Shaping a helical minibinder against a DUF6258 family protein

The surface that the binder covered was a patch of strands and loops on a DUF6258 family protein from Enterobacteriaceae. It was strongly acidic, with exposed tyrosines, a leucine and an arginine set among the carboxylates. The binder was a 71-residue protein with three helices. All structures and outcomes described here came from computation, and none was measured in the laboratory.

The target sequence was: MFDRIYLGDRAIKKIEFDLWSKQIRIQVNLISRIAYGTTEWIFYDNEDLEDGYLVFLDVSFFNITPNGSIPDDYIISIITDNVNVEYFESTIVAVGQIPNTNSGDIDNIGECQIFIRYKHSWIENKFKEKIIE

The starting binder was: QSYREIIAEALAKYKTIEDLDAAIADLEAQIQEAEDTPKDGPNRAYRSDLLGFLGIHLRRTKAKKRKKLKQ

In silico complex, binder last:
């Protein structure tokens, strides 16, 4: 569950699909974390992960709405629900190019949502090493 | 003030192709300066946050230029 991370005003660099293993990795320019054993955010410290990954495993559904959006701007939030203890569903609310733009001009920038249904998740550093905690 | 608001205020000031070209050159220089900052130094997290912000700003500025050239 992604309740100890901060993604506000951060940017998605890549969305990686590993289709045979049912894995999705979303690389973010900076993931801020609440350090183990603390309750306070301290940004730009050793717990921050530059170019880190949100890793989703045993993925059964992926969608971006509106259809055709490119989330190439900043992240607003991530919301995660546990559904009947069977799986999780995460919604990443972001900004980017929305449908009906032919040029990607600024007048077609709007909100979009990345939706992922999965059974497990964790965070990796930029070297794809799993972060424990 | 959010990054979205900062970028929007800056974009509103670019009126001409010359304004947009100058903004693009300045943003590219700022990106290069941030990239020259040590990746594993004491400012590594701020560096990465700044590069994301500058990247968004640059992409939006180029998009505005592209739109203006089509008019």
């Amino acid at each position: 569950m992604f309740d100890r991370i901060y993604l506000g005003d951060r940017a998605i660099k890549k969305i990686e699909f590993d289709l045979w293993s049912k894995q999705i990795r979303i690389q973010v320019n900076l993931i801020s974390r609440i350090a183990y054993g603390t309750t306070e955010w301290i940004f730009y410290d050793n717990e921050d992960l530059e170019d880190g990954y949100l890793v989703f495993l045993d993925v059964s559904f992926f969608n971006i709405t509106p259809n055709g959006s490119i989330p190439d701007d900043y992240i607003i939030s991530i919301i995660t629900d546990n559904v009947n203890v069977e799986y999780f569903e995460s919604t990443i609310v972001a900004v980017g190019q929305i449908p009906n733009t032919n040029s990607g001009d600024i007048d077609n920038i709007g909100e979009c949502q990345i939706f992922i249904r999965y059974k497990h998740s964790w965070i990796e550093n930029k070297f794809k090493e799993k972060i424990i905690e | 003030q959010s990054y979205r608001e900062i970028i929007a205020e800056a974009l509103a000031k670019y009126k001409t192709i010359e304004d947009l070209d100058a903004a693009i050159a300045d943003l590219e220089a700022q990106i290069q300066e941030a990239e020259d900052t040590p990746k594993d130094g004491p400012n590594r997290a701020y560096r990465s946050d700044l590069l994301g912000f500058l990247g968004i700003h640059l992409r939006r500025t180029k998009a505005k230029k592209r739109k203006k050239l089509k008019q």

The binder's third helix made most of the contacts. Its beginning lay against target Leu30, Tyr44 and Glu50, its middle crossed target Asp72, Asp73 and Tyr74, and its far end reached target Asp107. Each step mutated the parent, meaning the best design up to that point.

The first step introduced Ala34Val, Ile56Phe and Lys70Ala into the binder, and predicted affinity fell. Ile56 had rested on target Asp73 and Tyr74, and the larger phenylalanine also reached target Asp9 and Ala11. Ala70 picked up target Ile106, while Val34 stayed off the interface. However, binder Arg44 lost its hydrogen bond to the backbone of target Asp48, and binder Lys67 left target Asp107, so the new contacts may have come at the expense of the existing fit.

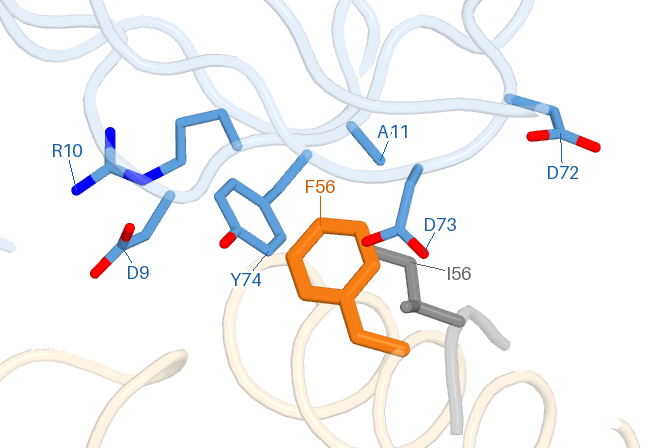
Ile56Phe is shown near target Asp9, Ala11, Asp73 and Tyr74, with the old side chain gray, the new one orange and target residues blue. Here and below, any dashes link polar atoms that lie close in one sampled model; only those that persist from model to model count as bonds in the text.

Arg4Trp, Arg44Pro and Arg59Lys together ranked worse than the parent. Position 4 exchanged a hydrogen bond with target Tyr74 for nonpolar contact with Val95 and Ile109. Pro44 still touched target Glu50 but could not keep arginine's salt bridge. Lys59 replaced a hydrogen bond to the target Asp72 backbone with salt bridges to Asp72 and Asp73, apparently too little compensation.

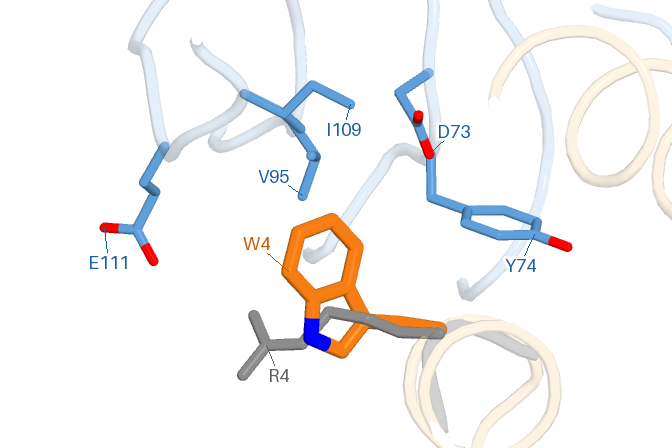
Arg4Trp is shown with target Tyr74, Val95 and Ile109.

With Tyr46Ser, Asp49Gly and Arg59Glu, predicted binding was far weaker. The binder could not be placed reliably, leaving only the old contacts as clues. Asp49 had formed a salt bridge with target Arg10, hydrogen-bonded to Tyr44 and leaned on Leu30, all through a side chain that glycine lacks. Serine removed a ring from beside target Tyr44, and Glu59 would have brought negative charge toward target Asp72.

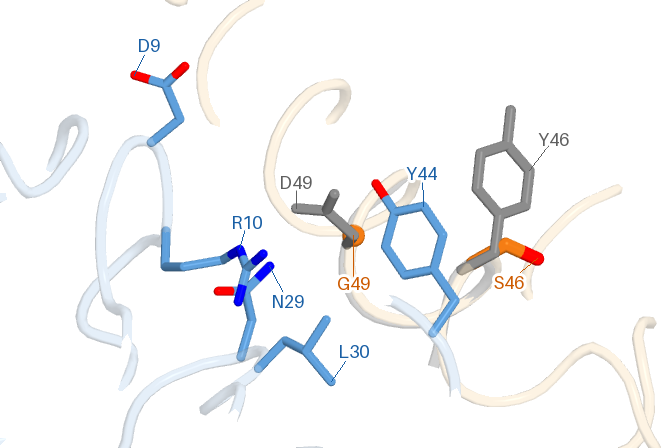
Asp49Gly and Tyr46Ser are laid onto the parent's pose beside target Arg10, Leu30 and Tyr44.

Thr37Ser, Ala45Gly and Tyr46Arg made a poorer predicted binder. Ala45 had nestled among target Leu30, Tyr44 and Asp48, which glycine only grazed. Arg46 still lay against target Tyr44, and position 37 had no lasting contact either way. The missing methyl group was therefore a plausible contributor.

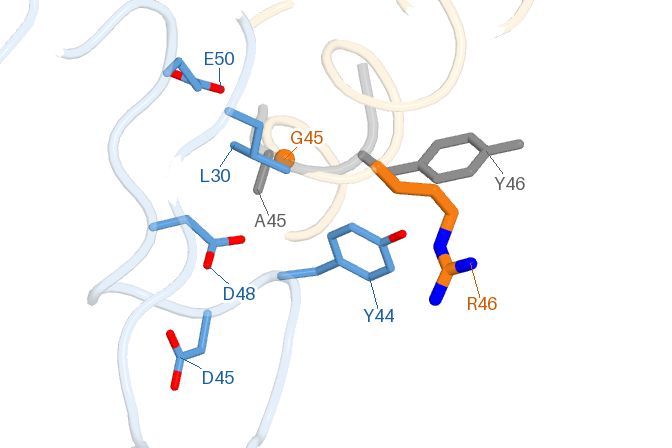
Ala45Gly and Tyr46Arg appear with target Leu30, Tyr44 and Asp48.

The next step combined Ser2Thr, Tyr46Arg and Ile56Lys, and came out far behind in the prediction. No dependable binding geometry emerged. Ser2 had only brushed target Asp9, whereas Tyr46 and Ile56 had each rested on a target tyrosine. Putting flexible, charged side chains at both sites may have spoiled that packing.

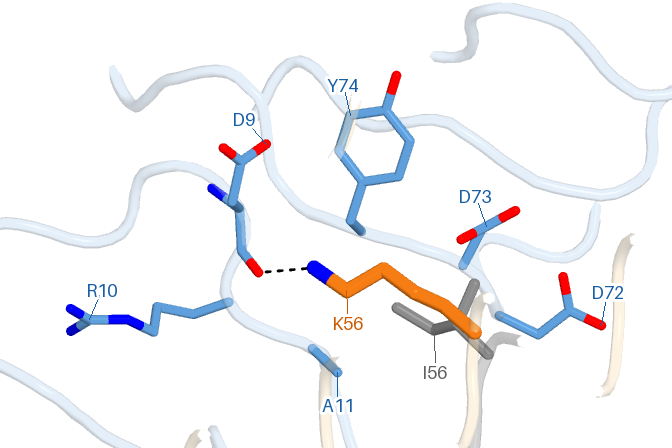
Ile56Lys is drawn beside target Asp72, Asp73 and Tyr74.

Arg60Ala, Arg66Asn and Lys67Ile lowered predicted affinity sharply, and the binder's placement became uncertain. Arg60 had formed a salt bridge with target Asp73, and Lys67 had touched target Asp107. Stripping positive charges from a helix facing acidic residues probably cost electrostatic attraction.

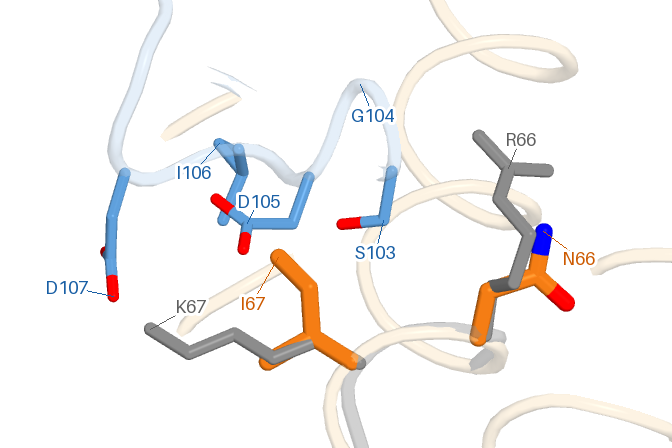
Lys67Ile and Arg66Asn are overlaid on the parent's pose near target Asp105, Ile106 and Asp107.

The variant carrying Tyr3Arg, Lys39Asn and Gly52Tyr ranked far worse and gave no trustworthy complex. In the parent, Tyr3 had contacted target Asp9, Lys39 had skimmed target Glu50, and Gly52 had sat just within reach of target Ala11 and Asn29. Glycine lets a helix approach a surface closely, so there may have been no room for a tyrosine.

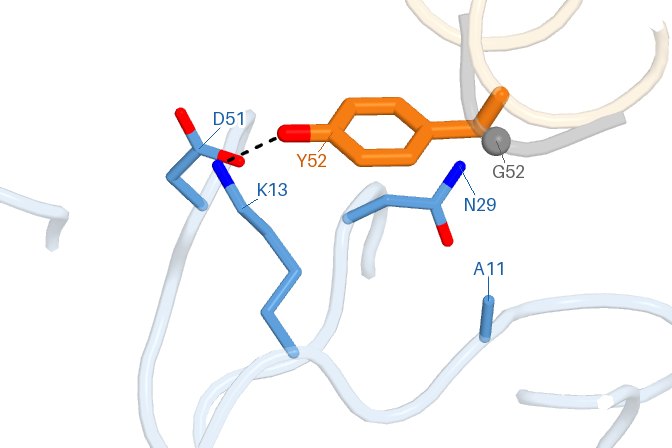
Gly52Tyr is shown with target Ala11, Lys13, Asn29 and Asp51.

After Arg44Tyr, Arg60Asn and Lys67Trp, predicted binding was much weaker, with the interface unresolved. The mutations removed the arginines that had paired with target Glu50 and Asp73, and replaced the lysine near target Asp107 with a bulky ring. Lost charge pairing was again a reasonable suspect.

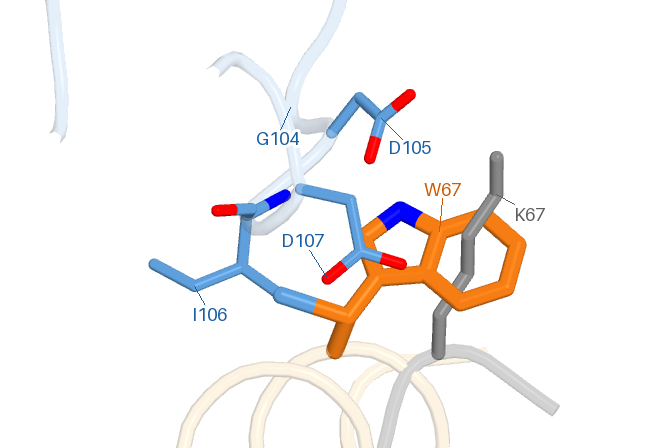
Lys67Trp appears beside target Asp105, Ile106 and Asp107.

Tyr3Glu, Tyr46Val and Ile56Phe gave a far poorer predicted binder, whose position on the target was unclear. Glutamate put an acid where Tyr3 had met target Asp9, and valine offered target Tyr44 less surface. Phe56 had been compatible with a defined complex in the first step, suggesting that its companions here added to the damage.

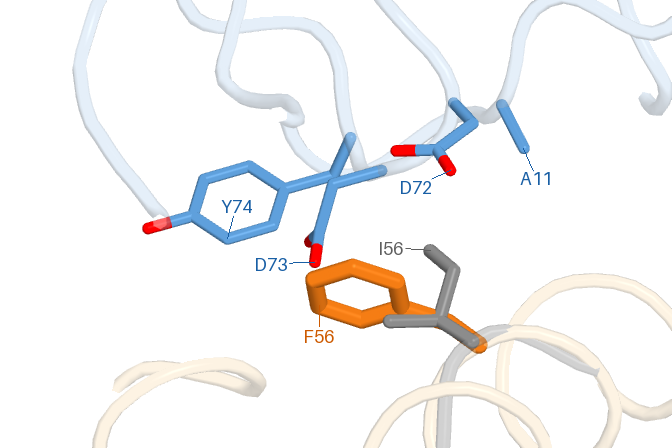
Ile56Phe is superimposed on the parent's pose near target Ala11, Asp73 and Tyr74.

Ile56Arg was then tried alone, and predicted affinity fell steeply. The new contacts could not be read with confidence. Arginine might have seemed a natural partner for target Asp73, but isoleucine had fitted against both that residue and Tyr74. This spot apparently suited a compact nonpolar group despite its acidic surroundings, consistent with the lysine and phenylalanine variants.

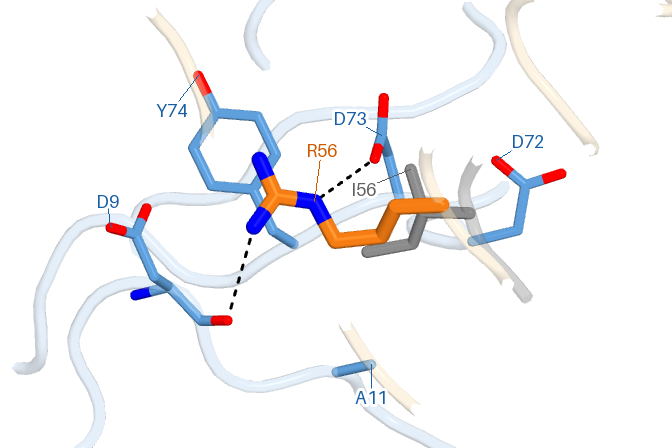
Ile56Arg is drawn with target Asp9, Asp72, Asp73 and Tyr74.

Tyr3Ala, Ala45Pro and Tyr46Ala came out behind in the prediction. Position 3 shifted from target Asp9 to Tyr74. Pro45 kept target Leu30 and Asp48, but neither it nor Ala46 held target Tyr44. Binder Arg47 and Ser48 gained polar contacts with target Glu50, while hydrogen bonds to the target backbone at Asn29 and Asp48 disappeared. Uncovering target Tyr44 may have been part of the cost.

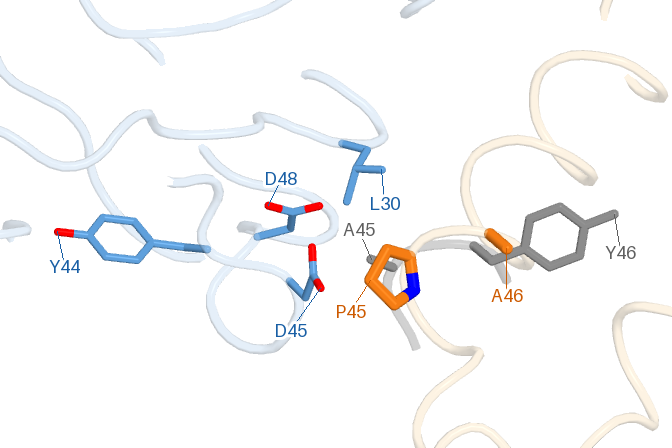
Ala45Pro and Tyr46Ala are shown against target Leu30, Tyr44 and Asp48.

Ala45Gly by itself ranked worse, and left the binding mode in doubt. Alanine's methyl group had touched target Leu30, Tyr44 and Asp48. Glycine removed it and also tends to loosen helices, either of which could explain the result.

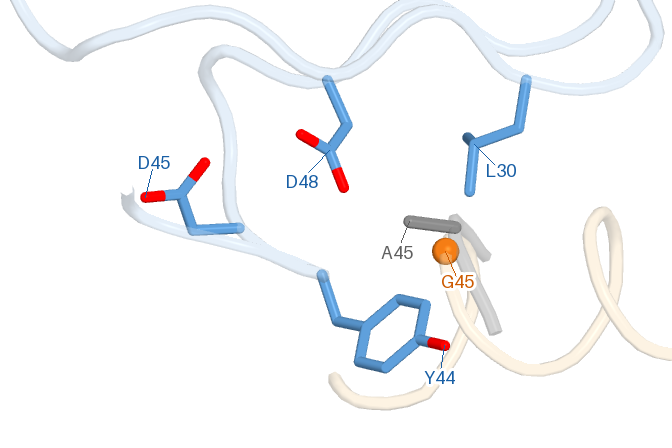
Ala45Gly appears among target Leu30, Tyr44, Asp45 and Asp48.

Glu33Ala left predicted binding essentially unchanged. Neither side chain at this second-helix position engaged the target, and although a few contacts shifted elsewhere, the starting design remained the parent.

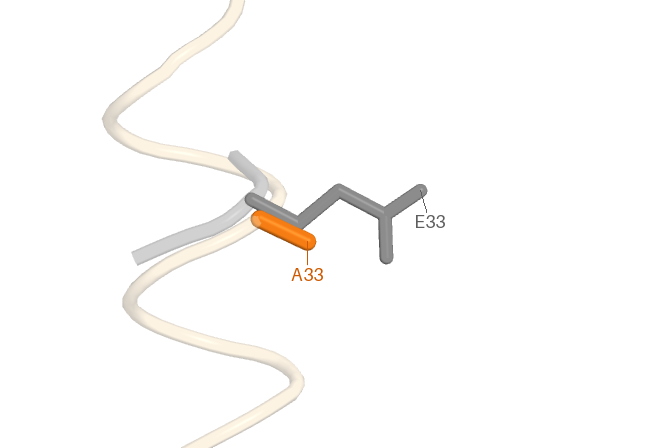
Glu33Ala is shown with no target residue close enough to draw.

Leu11Phe, Asp49Gln and Arg59Ala weakened predicted binding greatly, and no reliable arrangement was found. Leu11 had been outside the interface. Glutamine could still form hydrogen bonds but lacked the charge that had paired Asp49 with target Arg10, and alanine could not replace the Arg59 bond to the target Asp72 backbone. Either loss may have mattered.

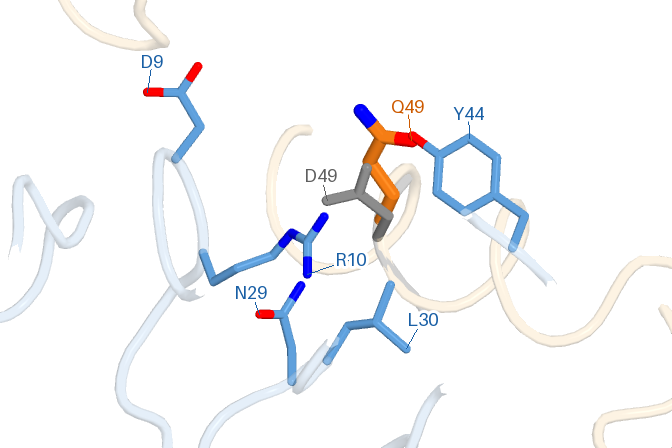
Asp49Gln is laid onto the parent's pose beside target Arg10, Leu30 and Tyr44.

With Ala45Pro, Phe53His and Lys68Leu, predicted affinity rose. Phe53 had made no stable contact, whereas histidine, with its polar ring nitrogens, lay against target Tyr74 and hydrogen-bonded to it. Pro45, near the helix start where proline is often tolerated, kept target Leu30, Tyr44 and Asp48, this time with binder Tyr46 still present. Leu68 stayed clear of the target. Elsewhere, binder Arg4 gained a salt bridge to target Asp9, while binder Arg44 and Ser48 lost hydrogen bonds to the target backbone. The histidine offered an appealing explanation but was never tested alone. All three mutations passed into the new parent.

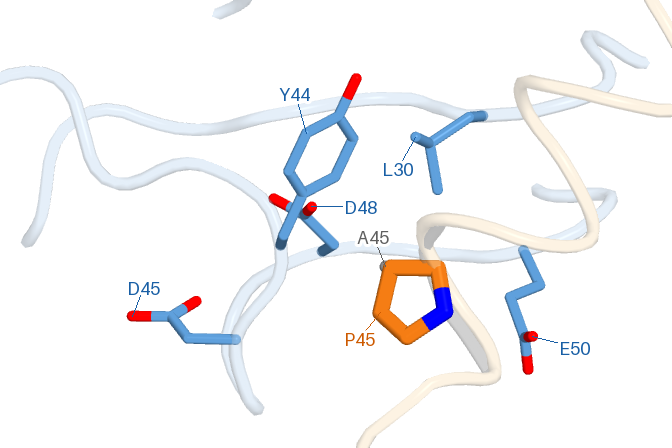
Ala45Pro is drawn with target Leu30, Tyr44, Asp48 and Glu50.

Lys15Glu ranked about level with this parent and was not kept. The charge reversal sat in a binder loop that did not engage the target before or after.

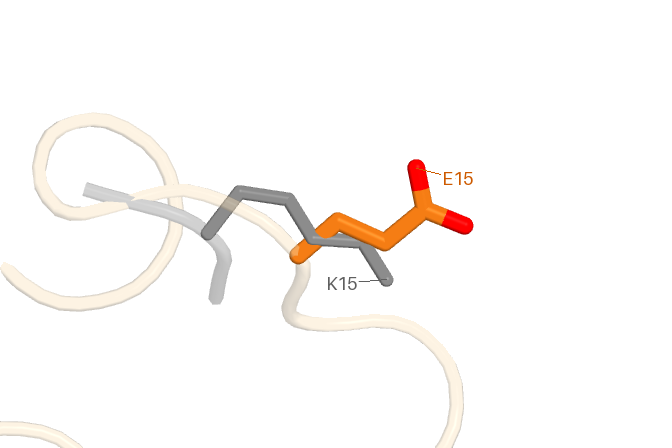
Lys15Glu appears without any target residue in drawing range.

Ala8Glu, Ala34Val and His57Phe produced a better predicted binder. These positions, one on each helix, had no persistent target contact in either form. Binder Ser48 regained its hydrogen bond to the target Asn29 backbone and lost contact with target Glu50, but the contacts did not really explain the gain. The three mutations were carried forward together.

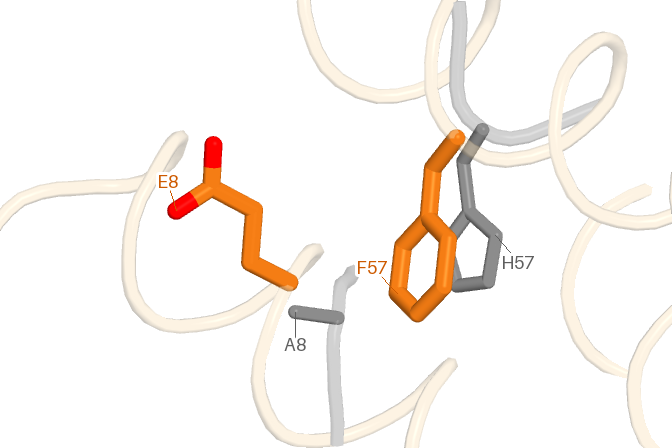
Ala8Glu and His57Phe are shown with no target residue near enough to include.

Arg4Asn, Asp49Tyr and Lys67His ranked worse than the updated parent. Asn4 still touched target Tyr74 but gave up the salt bridge to Asp9. Tyr49 lay against target Asp9 and Tyr44, without aspartate's salt bridge to Arg10 or hydrogen bond to Tyr44. His67 scarcely reached target Asp105 and Asp107, and binder Ile7 and His53 both lost target Tyr74. Simple packing seemed a poor substitute for matched charges and hydrogen bonds.

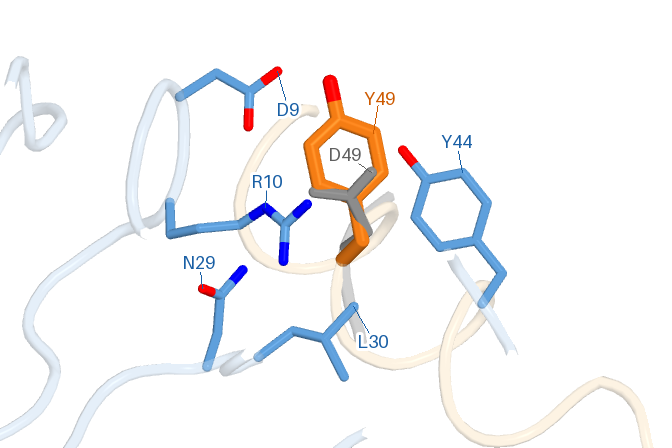
Asp49Tyr is shown beside target Asp9, Arg10, Leu30 and Tyr44.

Lys67Tyr, on its own, came out ahead in the prediction and was kept. Where lysine had touched only target Asp107, tyrosine spread across the target loop at Asn102, Asp105, Ile106 and Asp107. Binder Ala63 gained a backbone-to-backbone hydrogen bond with target Asp107, and binder Lys64 a salt bridge with target Asp105. The broad ring probably helped settle this loop against the helix.

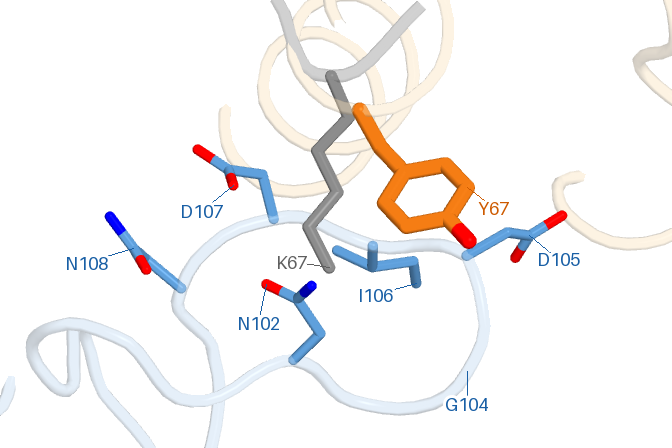
Lys67Tyr is drawn with target Asn102, Asp105, Ile106 and Asp107.

That variant was the best design overall and ranked far better than the start. It carried Ala8Glu, Ala34Val, Ala45Pro, Phe53His, His57Phe, Lys67Tyr and Lys68Leu.

Its sequence was: QSYREIIEEALAKYKTIEDLDAAIADLEAQIQEVEDTPKDGPNRPYRSDLLGHLGIFLRRTKAKKRYLLKQ

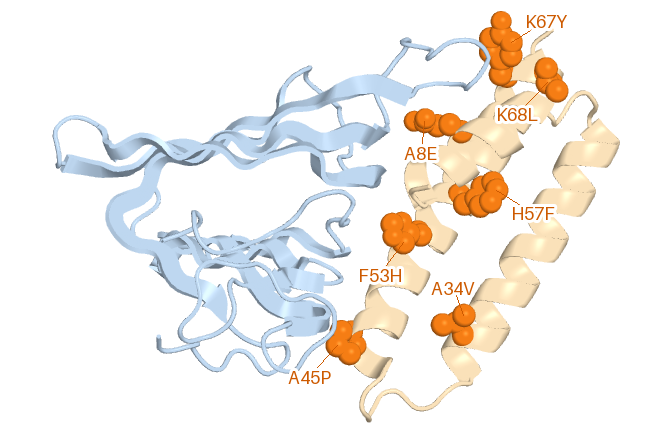
The whole final complex is shown with the target pale blue, the binder pale orange and the side chains that differ from the start as orange spheres.

So what did this target want from a binder? The predictions favored a long helix with close packing flanked by positive charges. At its beginning, they favored proline or alanine at 45 and tyrosine at 46 against target Tyr44, with aspartate at 49 to meet target Arg10. In the middle, the preferred design kept glycine at 52 and compact, nonpolar isoleucine at 56, and offered target Tyr74 a hydrogen-bonding histidine at 53. Binder arginines 4, 44, 59 and 60 paired with target Asp9, Glu50, Asp72 and Asp73, respectively. At the far end, tyrosine at 67 covered the target loop, while binder Lys64, Arg66 and Lys70 met its aspartates.

The clearest things to avoid, according to the predictions, were glycine at 45 and arginine at 56, each tested alone. Replacing Asp49, removing the interface arginines or Tyr46, enlarging Gly52, and putting isoleucine, tryptophan or histidine at 67 were also disfavored, though only in combination with other mutations. Even on this acidic surface, the predictions favored matching each side chain to its immediate neighbors over adding positive charge wherever it might fit.